# Fitting a nanobody to a bAvd family protein

The surface this nanobody covers is largely helical, a patch of aromatic and aliphatic side chains bordered by polar and acidic ones. It belongs to a bacterial diversity-generating retroelement protein of the bAvd family. All structures and effects on binding described here are computational predictions, not measurements.

Target sequence: MSSKPNNKRVNSAKDLDVYRFAYDLAMAIFELSKRFPPEEKFALTTQIRRSSRSVCLNLREAWAKRRYQAHFVSKLTDSDGENSETDSSLDFAKDCGYTSAGEHQRWQPNAQTSGACLDKC

Starting nanobody: EVQLVESGGGLVQPGRSLTLSCAASGFTVSGYAMGWYRQAPGKQRELVAAIFKGFSLYADSVKGRFTISRDNAKNSIYLQMNSLRPEDTALYYCARIGKNDDDDELPYWGQGTQVTVSS

Co-folded model of the target and the binder:
């Protein structure tokens, strides 16, 4: 048997790994921000790249420190904060005309999780 | 008082699926980091999956097979376990891991539900 379909296919989009989405978002932001105007190079471009990458870094640190409950929760909280900052930065990118409405909708970090309320019960 | 009541464990054959449930009372699950831990005989208890706000994290050994979820209306969390293997055999605990602004000293544990995977 040479290879199998992606085992991430647990038969539900809501089962997607949040780290993987955060990573894909950070990479999408890297590509999108190449089109941001030069005057944003040390402003919005730097800020959105930093915050979107920090979501991933803080999630990894949370897992590494999971034996220490306060550190685990603290790093998860940091990830949430950076995710919110990225969300606001994407709003600025759309409203300043650097991204399309479609690009904005596709990559909103707070809206793309299926939401726990929509999970099976 | 805080309670966590696990259910859904059992004996299953390899490759099958189970869904574990954890009903919480005395607090709101959405305000806390919640998780599933497991302990196999002779091994230390390990975090298998955790959920906090929009984040779900998994141990590498279960990534792609297990899914943690939360239902705020039922104040419950779940663990969907697919493609079960003999090494997944353990006592599974629901846990309230904590809040950042809470000075809780330890996670709050349920009593656990046994999952046994064997042919």
């Amino acid at each position: 048997m040479s290879s199998k379909p992606n085992n991430k296919r647990v038969n539900s989009a809501k089962d997607l790994d949040v780290y993987r989405f955060a990573y894909d978002l950070a990479m999408a932001i890297f590509e999108l921000s190449k089109r941001f105007p030069p005057e944003e190079k040390f402003a919005l471009t730097t800020q959105i790249r930093r915050s979107s990458r920090s979501v991933c870094l803080n999630l990894r640190e949370a897992w590494a420190k999971r034996r220490y409950q306060a550190h685990f929760v603290s790093k998860l909280t940091d990830s949430d904060g950076e995710n919110s900052e990225t969300d606001s930065s994407l709003d600025f990118a759309k409203d300043c005309g650097y991204t399309s409405a479609g690009e904005h909708q596709r990559w909103q970090p707070n809206a793309q999780t299926s939401g726990a309320c929509l999970d099976k019960c | 008082e805080v309670q966590l009541v696990e259910s859904g464990g059992g004996l299953v054959q390899p490759g099958r699926s189970l869904t574990l449930s954890c009903a919480a009372s005395g607090f709101t699950v959405s305000g806390y980091a919640m998780g599933w831990y497991r302990q196999a005989p002779g091994k230390q208890r390990e975090l298998v999956a955790a959920i906090f706000k929009g984040f779900s994290l998994y141990a590498d050994s279960v990534k792609g097979r297990f899914t943690i979820s939360r239902d705020n209306a039922k104040n419950s969390i779940y663990l969907q376990m697919n493609s079960l293997r003999p090494e997944d055999t353990a006592l599974y605990y629901c846990a309230r891991i904590g809040k950042n602004d809470d000075d809780d000293e330890l996670p709050y544990w349920g009593q656990g539900t046994q999952v046994t995977v064997s042919s």

Numbering is sequential along each chain, not by an antibody scheme. At the start, the binder's CDR2 sets F55 among target V18, V55, L59, S79, D80 and N83, and pairs K53 with target D80. Its CDR3 places I97 against target Q69 and F72. Each mutant is built from, and compared with, the best design so far, called the working design.

## Mutant 1: P107T

In summary, P107T is a predicted improvement. In CDR3, the proline has no steady target contact, whereas threonine grazes target Q69. The pose shifts, bringing binder I97 and K99 against target V73, so removing the rigid proline may help the loop settle. The edit is kept.

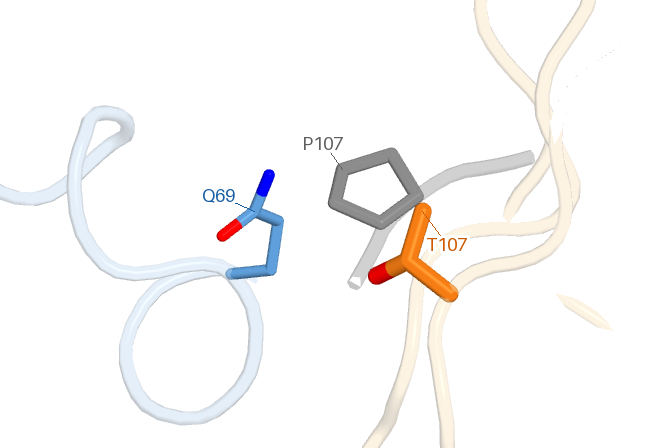
P107T beside target Q69, with the old side chain gray, the new one orange and target residues blue. Dashes in these pictures mark polar contacts in a single prediction; a bond that most other predictions lack is treated as absent in the text.

## Mutant 2: A59L, K99I

A59L with K99I reduces predicted target engagement. Binder position 59 in CDR2 still meets target W63, and position 99 in CDR3 still meets target V73. Binder Y37 even gains a hydrogen bond to target Q69, so the contacts do not explain the decline. Neither edit is kept.

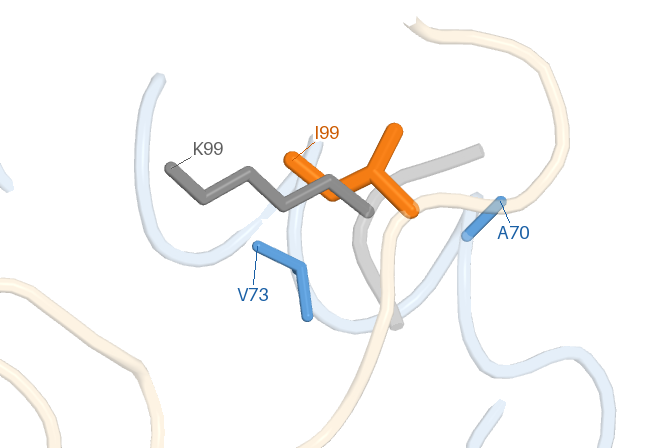
K99I with target A70 and V73.

## Mutant 3: F55L, I97V

With F55L and I97V, the binder's modelled hold is far weaker, and no reliable pose emerges. Both edits shrink hydrophobic side chains, one facing target V18, V55 and L59, the other target Q69, F72 and V73. Either could leave its site underfilled, and both are dropped.

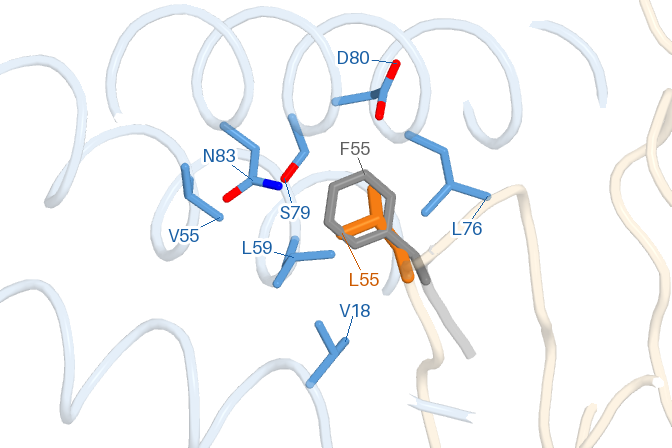
F55L among target V18, V55, L59, S79 and D80.

## Mutant 4: G54I, S56Y

The G54I, S56Y mutant looks like an improvement in the prediction. Both original CDR2 residues only brush target V18. Now I54 rests against target N110, while Y56 lightly touches target K14 and V18. Binder K53 regains its salt bridge to target D80, although F55 loses target N83. The added bulk at position 54 plausibly extends the packed surface. Both edits are carried forward.

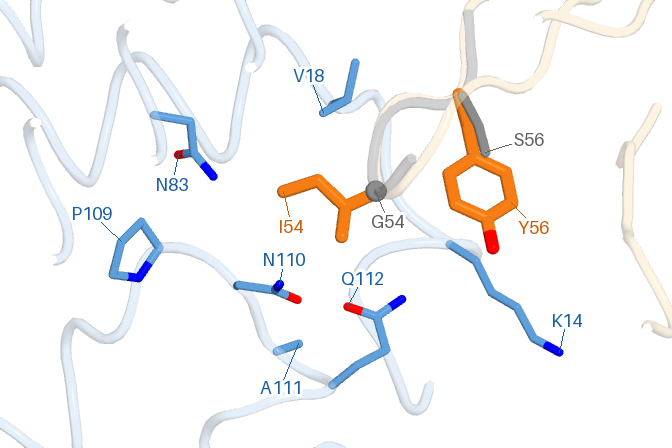
G54I and S56Y with target K14, V18 and N110.

## Mutant 5: I54Q, Y58F, G98Y

Together, I54Q, Y58F and G98Y amount to a large predicted setback. Previously, binder I54 lies against target N110, Y58 skims target K14 and W63, and G98 skims target Q69, A70 and V73. The mutant cannot be placed with confidence, leaving the cause unresolved, and is discarded.

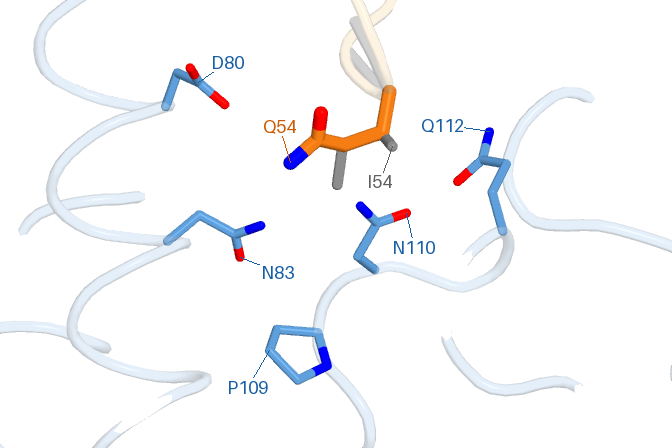
I54Q overlaid on the earlier pose, near target N83, P109 and N110.

## Mutant 6: K99D

K99D leaves computed engagement comparable to that of the working design. Either side chain lies against target V73, suggesting that the sign of the charge matters little here. Binder T107 gains a hydrogen bond to target Q69, while binder K63 loses packing with target D17. The working design stands.

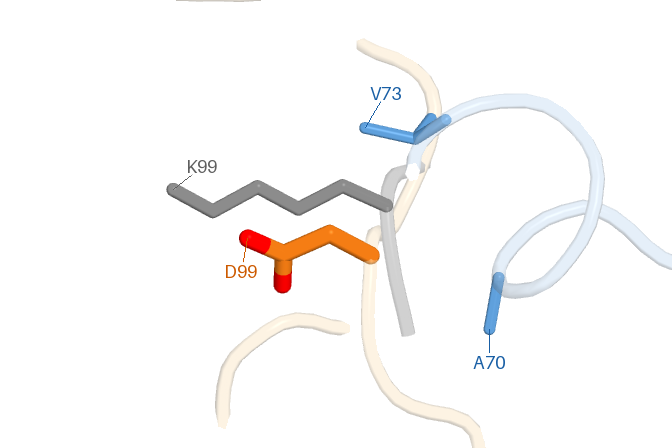
K99D beside target A70 and V73.

## Mutant 7: G98Y

In the G98Y variant, the binder's predicted hold is weaker. Tyrosine presses against target Q69 and A70, which glycine only grazes, but neighboring binder K99 loses target V73. A bulky ring may disturb how CDR3 sits, so glycine stays.

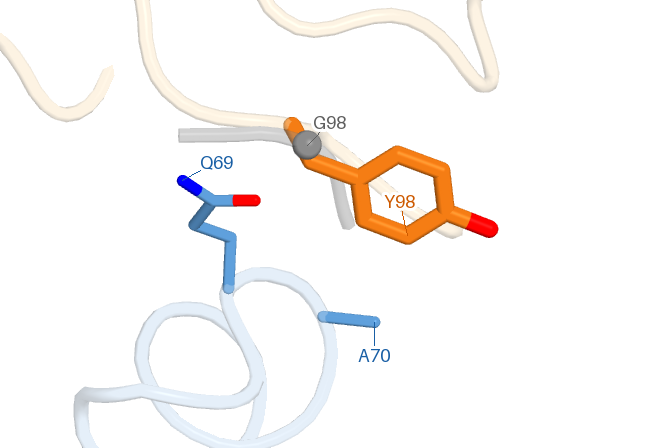
G98Y with target Q69 and A70.

## Mutant 8: A33V, F52V, Y56I

As modelled, the A33V, F52V, Y56I mutant looks like a long step backward. Locally little seems amiss: V33 in CDR1 firms up contact with target V73 and L76, V52 retains target L76, and I56 meets target V18. However, the pose shifts, and binder I97 loses packing against target Q69 and V73 despite gaining a backbone hydrogen bond to the former. Removing two aromatic rings may unseat the binder. None of the edits is kept.

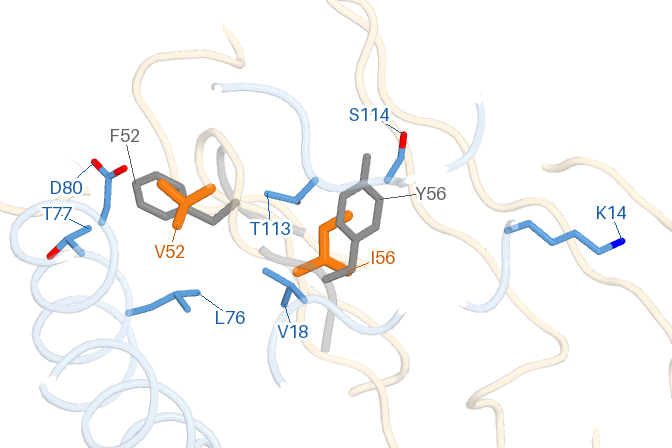
Y56I and F52V with target K14, V18, L76 and T77.

## Mutant 9: I54G

The prediction for I54G is a large setback. Glycine removes the side chain that meets target N110, and no dependable pose remains. This single reversal suggests that I54 matters to the gain in mutant 4, at least alongside binder Y56. Isoleucine stays.

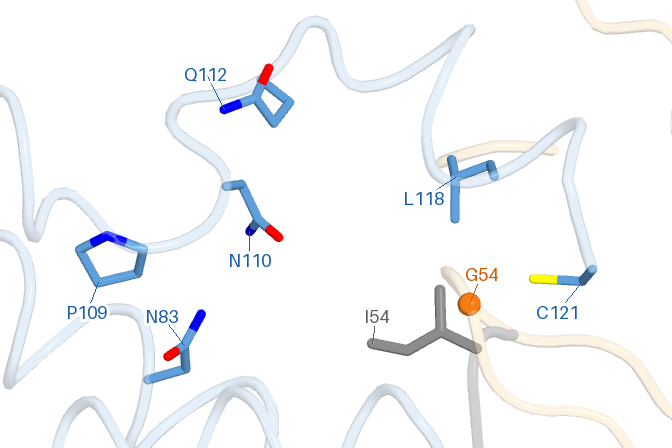
I54G near target N83, P109 and N110.

## Mutant 10: K53R, I54V, Y56T

With K53R, I54V and Y56T, expected engagement is about the same. Arginine preserves the salt bridge to target D80, valine still reaches target N110, and threonine, like tyrosine, only brushes target V18. Conserving the positive charge and the branched hydrophobic group seems sufficient. The working design is unchanged.

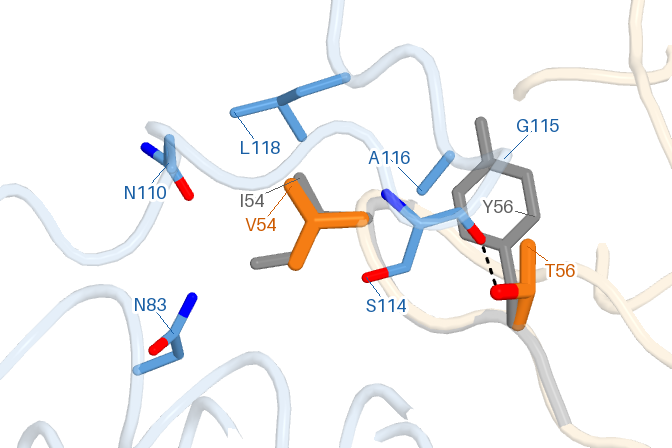
I54V and Y56T near target N110, S114 and G115, with the old binder overlaid on the new pose.

## Mutant 11: K53G, I54G, Y56A

In the K53G, I54G, Y56A variant, the computed hold is far weaker. Binder position 53 loses its salt bridge to target D80, position 54 leaves target N110, and A56 makes only glancing contacts. Binder K63 also loses its salt bridge to target D17. Set beside mutant 10, this suggests that the segment tolerates substitution better than being stripped of side chains. The edits are dropped.

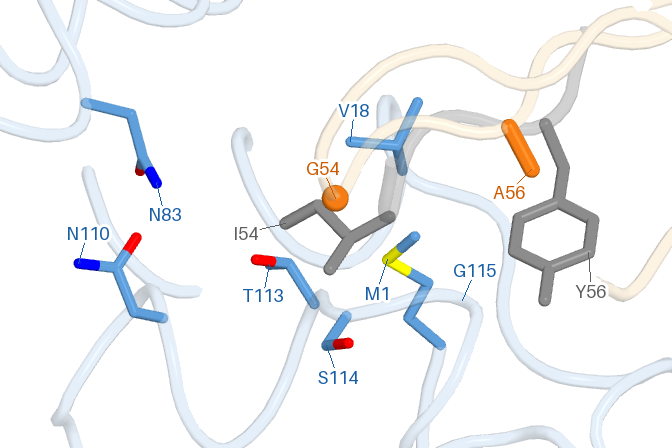
I54G and Y56A with target V18, N110 and T113.

## Mutant 12: I54Y, I97Y, N100G

The I54Y, I97Y, N100G mutant looks much worse in the prediction, with no credible pose. Large rings replace the isoleucines facing target N110 and target Q69, F72 and V73, while glycine replaces an asparagine that grazes target A70. Crowding or added loop flexibility could be responsible. The mutant is set aside.

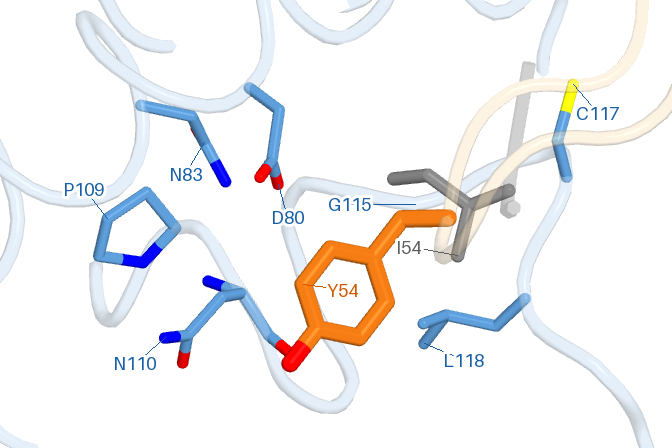
I54Y near target D80, N83, P109 and N110.

## Mutant 13: F55N

F55N on its own is a large predicted setback, leaving the binder's placement uncertain. A small polar amide probably cannot replace the phenyl ring against the hydrophobic side chains of target V18, V55 and L59. Phenylalanine is retained.

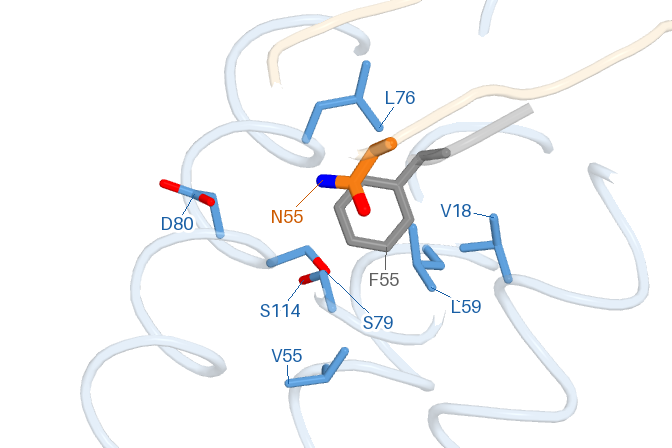
F55N among target V18, V55, L59, S79 and D80.

## Mutant 14: A33V, F52Y, K99D

A33V, F52Y and K99D together improve predicted engagement. Binder V33 nestles against target F72, V73 and L76, where alanine only skims the last two. Binder Y52 keeps target L76 and adds T77 and D80, polar neighbors that may suit its hydroxyl. Binder D99 moves from target V73 to A70, and framework Y37 gains a hydrogen bond to target Q69.

Fuller packing is a plausible explanation, but no single edit can take the credit: K99D alone is neutral, and A33V also appears in the much poorer mutant 8. All three are carried forward.

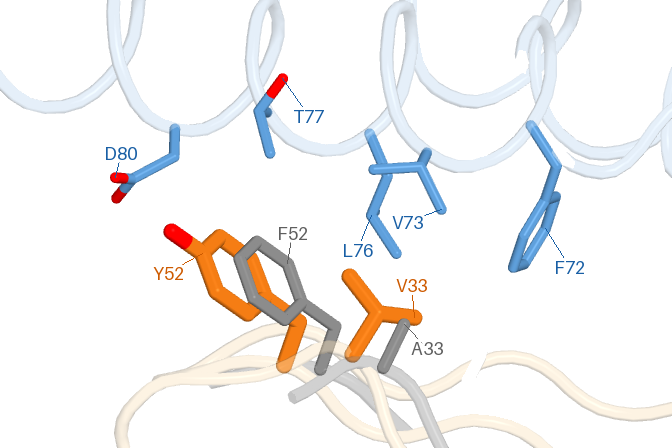
F52Y and A33V with target F72, V73, L76, T77 and D80.

## Mutant 15: F55K, Y56M

With F55K and Y56M, the expected hold is far weaker, and no trustworthy pose results. Lysine brings a charge to the partly hydrophobic site of binder F55, which is probably costly. Methionine replaces a tyrosine that by now lies along target L16, D17 and V18 and hydrogen-bonds to the L16 backbone. Neither edit is kept.

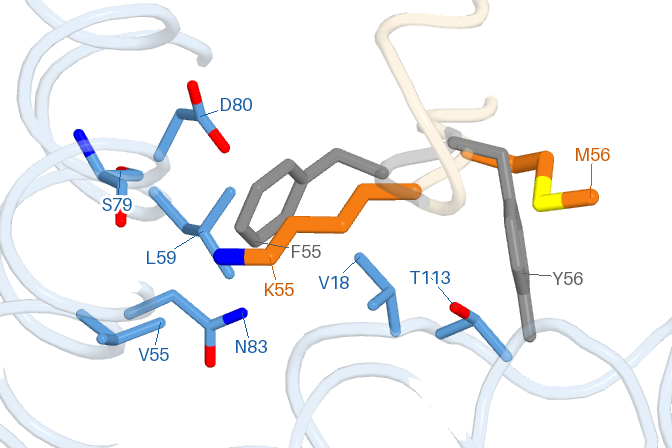
F55K and Y56M overlaid on the earlier pose, with target V18, V55, L59 and D80.

## Mutant 16: Y56T

The Y56T mutant looks like a draw in the prediction. Threonine gives up the hydrogen bond to target L16 and the nearby packing, keeping only a light touch on target V18. Those contacts apparently contribute little on balance. The working design keeps Y56.

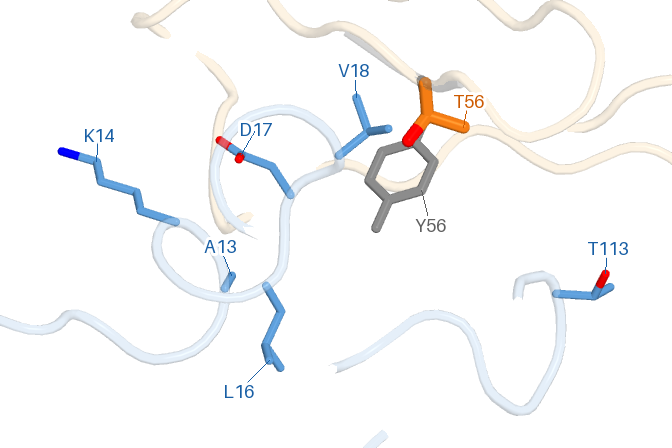
Y56T beside target L16, D17 and V18.

## Mutant 17: F55Q, Y58W, I97Y

In sum, F55Q, Y58W and I97Y are a large computed setback. Binder Q55 hydrogen-bonds to target S79 but abandons target V18, V55, L59 and L76. Binder W58 picks up target D17, and Y97 keeps the isoleucine's partners. The pose shifts, and binder Y37 and N100 lose their hydrogen bonds to target Q69. The new contacts seem a poor exchange for those lost, and the edits are dropped.

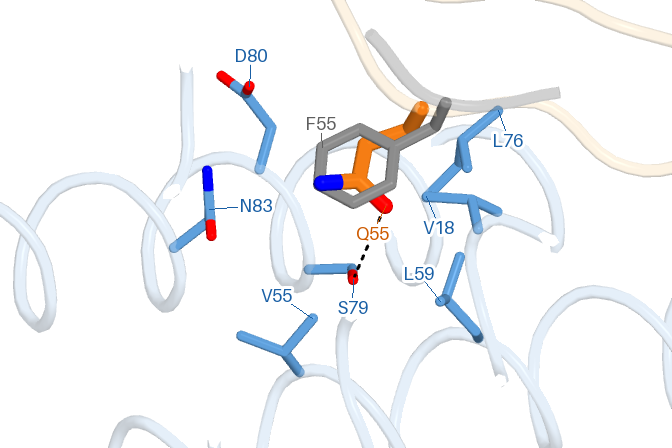
F55Q among target V18, V55, L59, L76 and S79.

## Mutant 18: A50V, F55Q, G98N

A50V, F55Q and G98N sharply reduce predicted engagement, and no convincing pose is found. The binder loses its ring at position 55 while gaining bulk at position 50, against target F72, and position 98, near target Q69. Ring loss fits the earlier pattern, though the edits cannot be separated. None is kept.

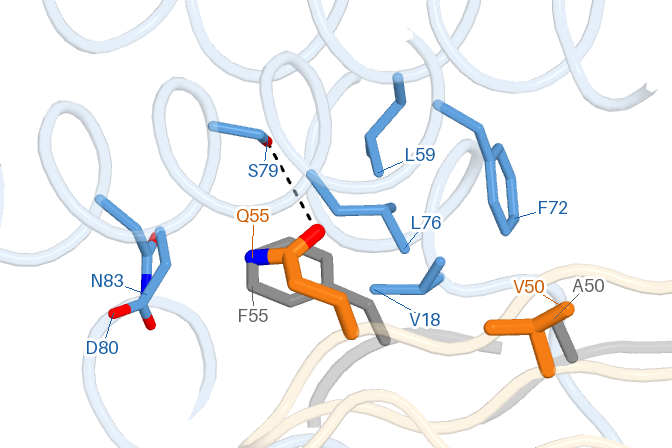
F55Q and A50V with target V18, L59, F72 and L76.

## What the target asks of a binder

The best design overall is mutant 14, which carries A33V, F52Y, G54I, S56Y, K99D and P107T. Its interface is predicted with confidence and is computed to be far better than that of the starting nanobody.

Final sequence: EVQLVESGGGLVQPGRSLTLSCAASGFTVSGYVMGWYRQAPGKQRELVAAIYKIFYLYADSVKGRFTISRDNAKNSIYLQMNSLRPEDTALYYCARIGDNDDDDELTYWGQGTQVTVSS

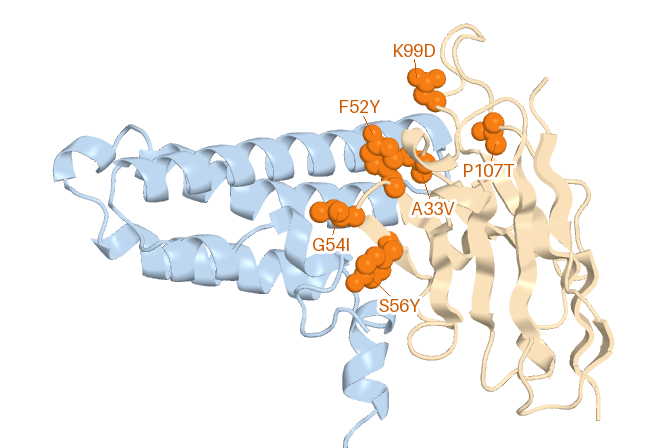
The final complex, with the target pale blue, the binder pale orange and side chains that differ from the start as orange spheres.

The predictions favor an interface built around binder F55, whose ring meets target V18, V55, L59 and L76. Beside it, they favor a positive residue at binder position 53 for target D80, and a branched hydrophobic one, isoleucine or valine, at position 54 for target N110. Binder V33 and Y52, favored as part of a combination, cover the target helix from F72 to D80, while binder L47, L57 and A59 rest against target W63.

In CDR3, the favored arrangement has I97 against target Q69, F72 and V73, glycine at position 98, and threonine at position 107 beside target Q69. Binder position 56 accepts tyrosine or threonine, and position 99 lysine or aspartate.

The predictions argue against replacing binder F55, since every mutant lacking it fares far worse, although only F55N tests this alone. They also disfavor returning position 54 to glycine, stripping its neighbors along with it, and placing a bulky ring at position 98. Replacements of binder I97 occur only in poor combinations, so that caution is less certain.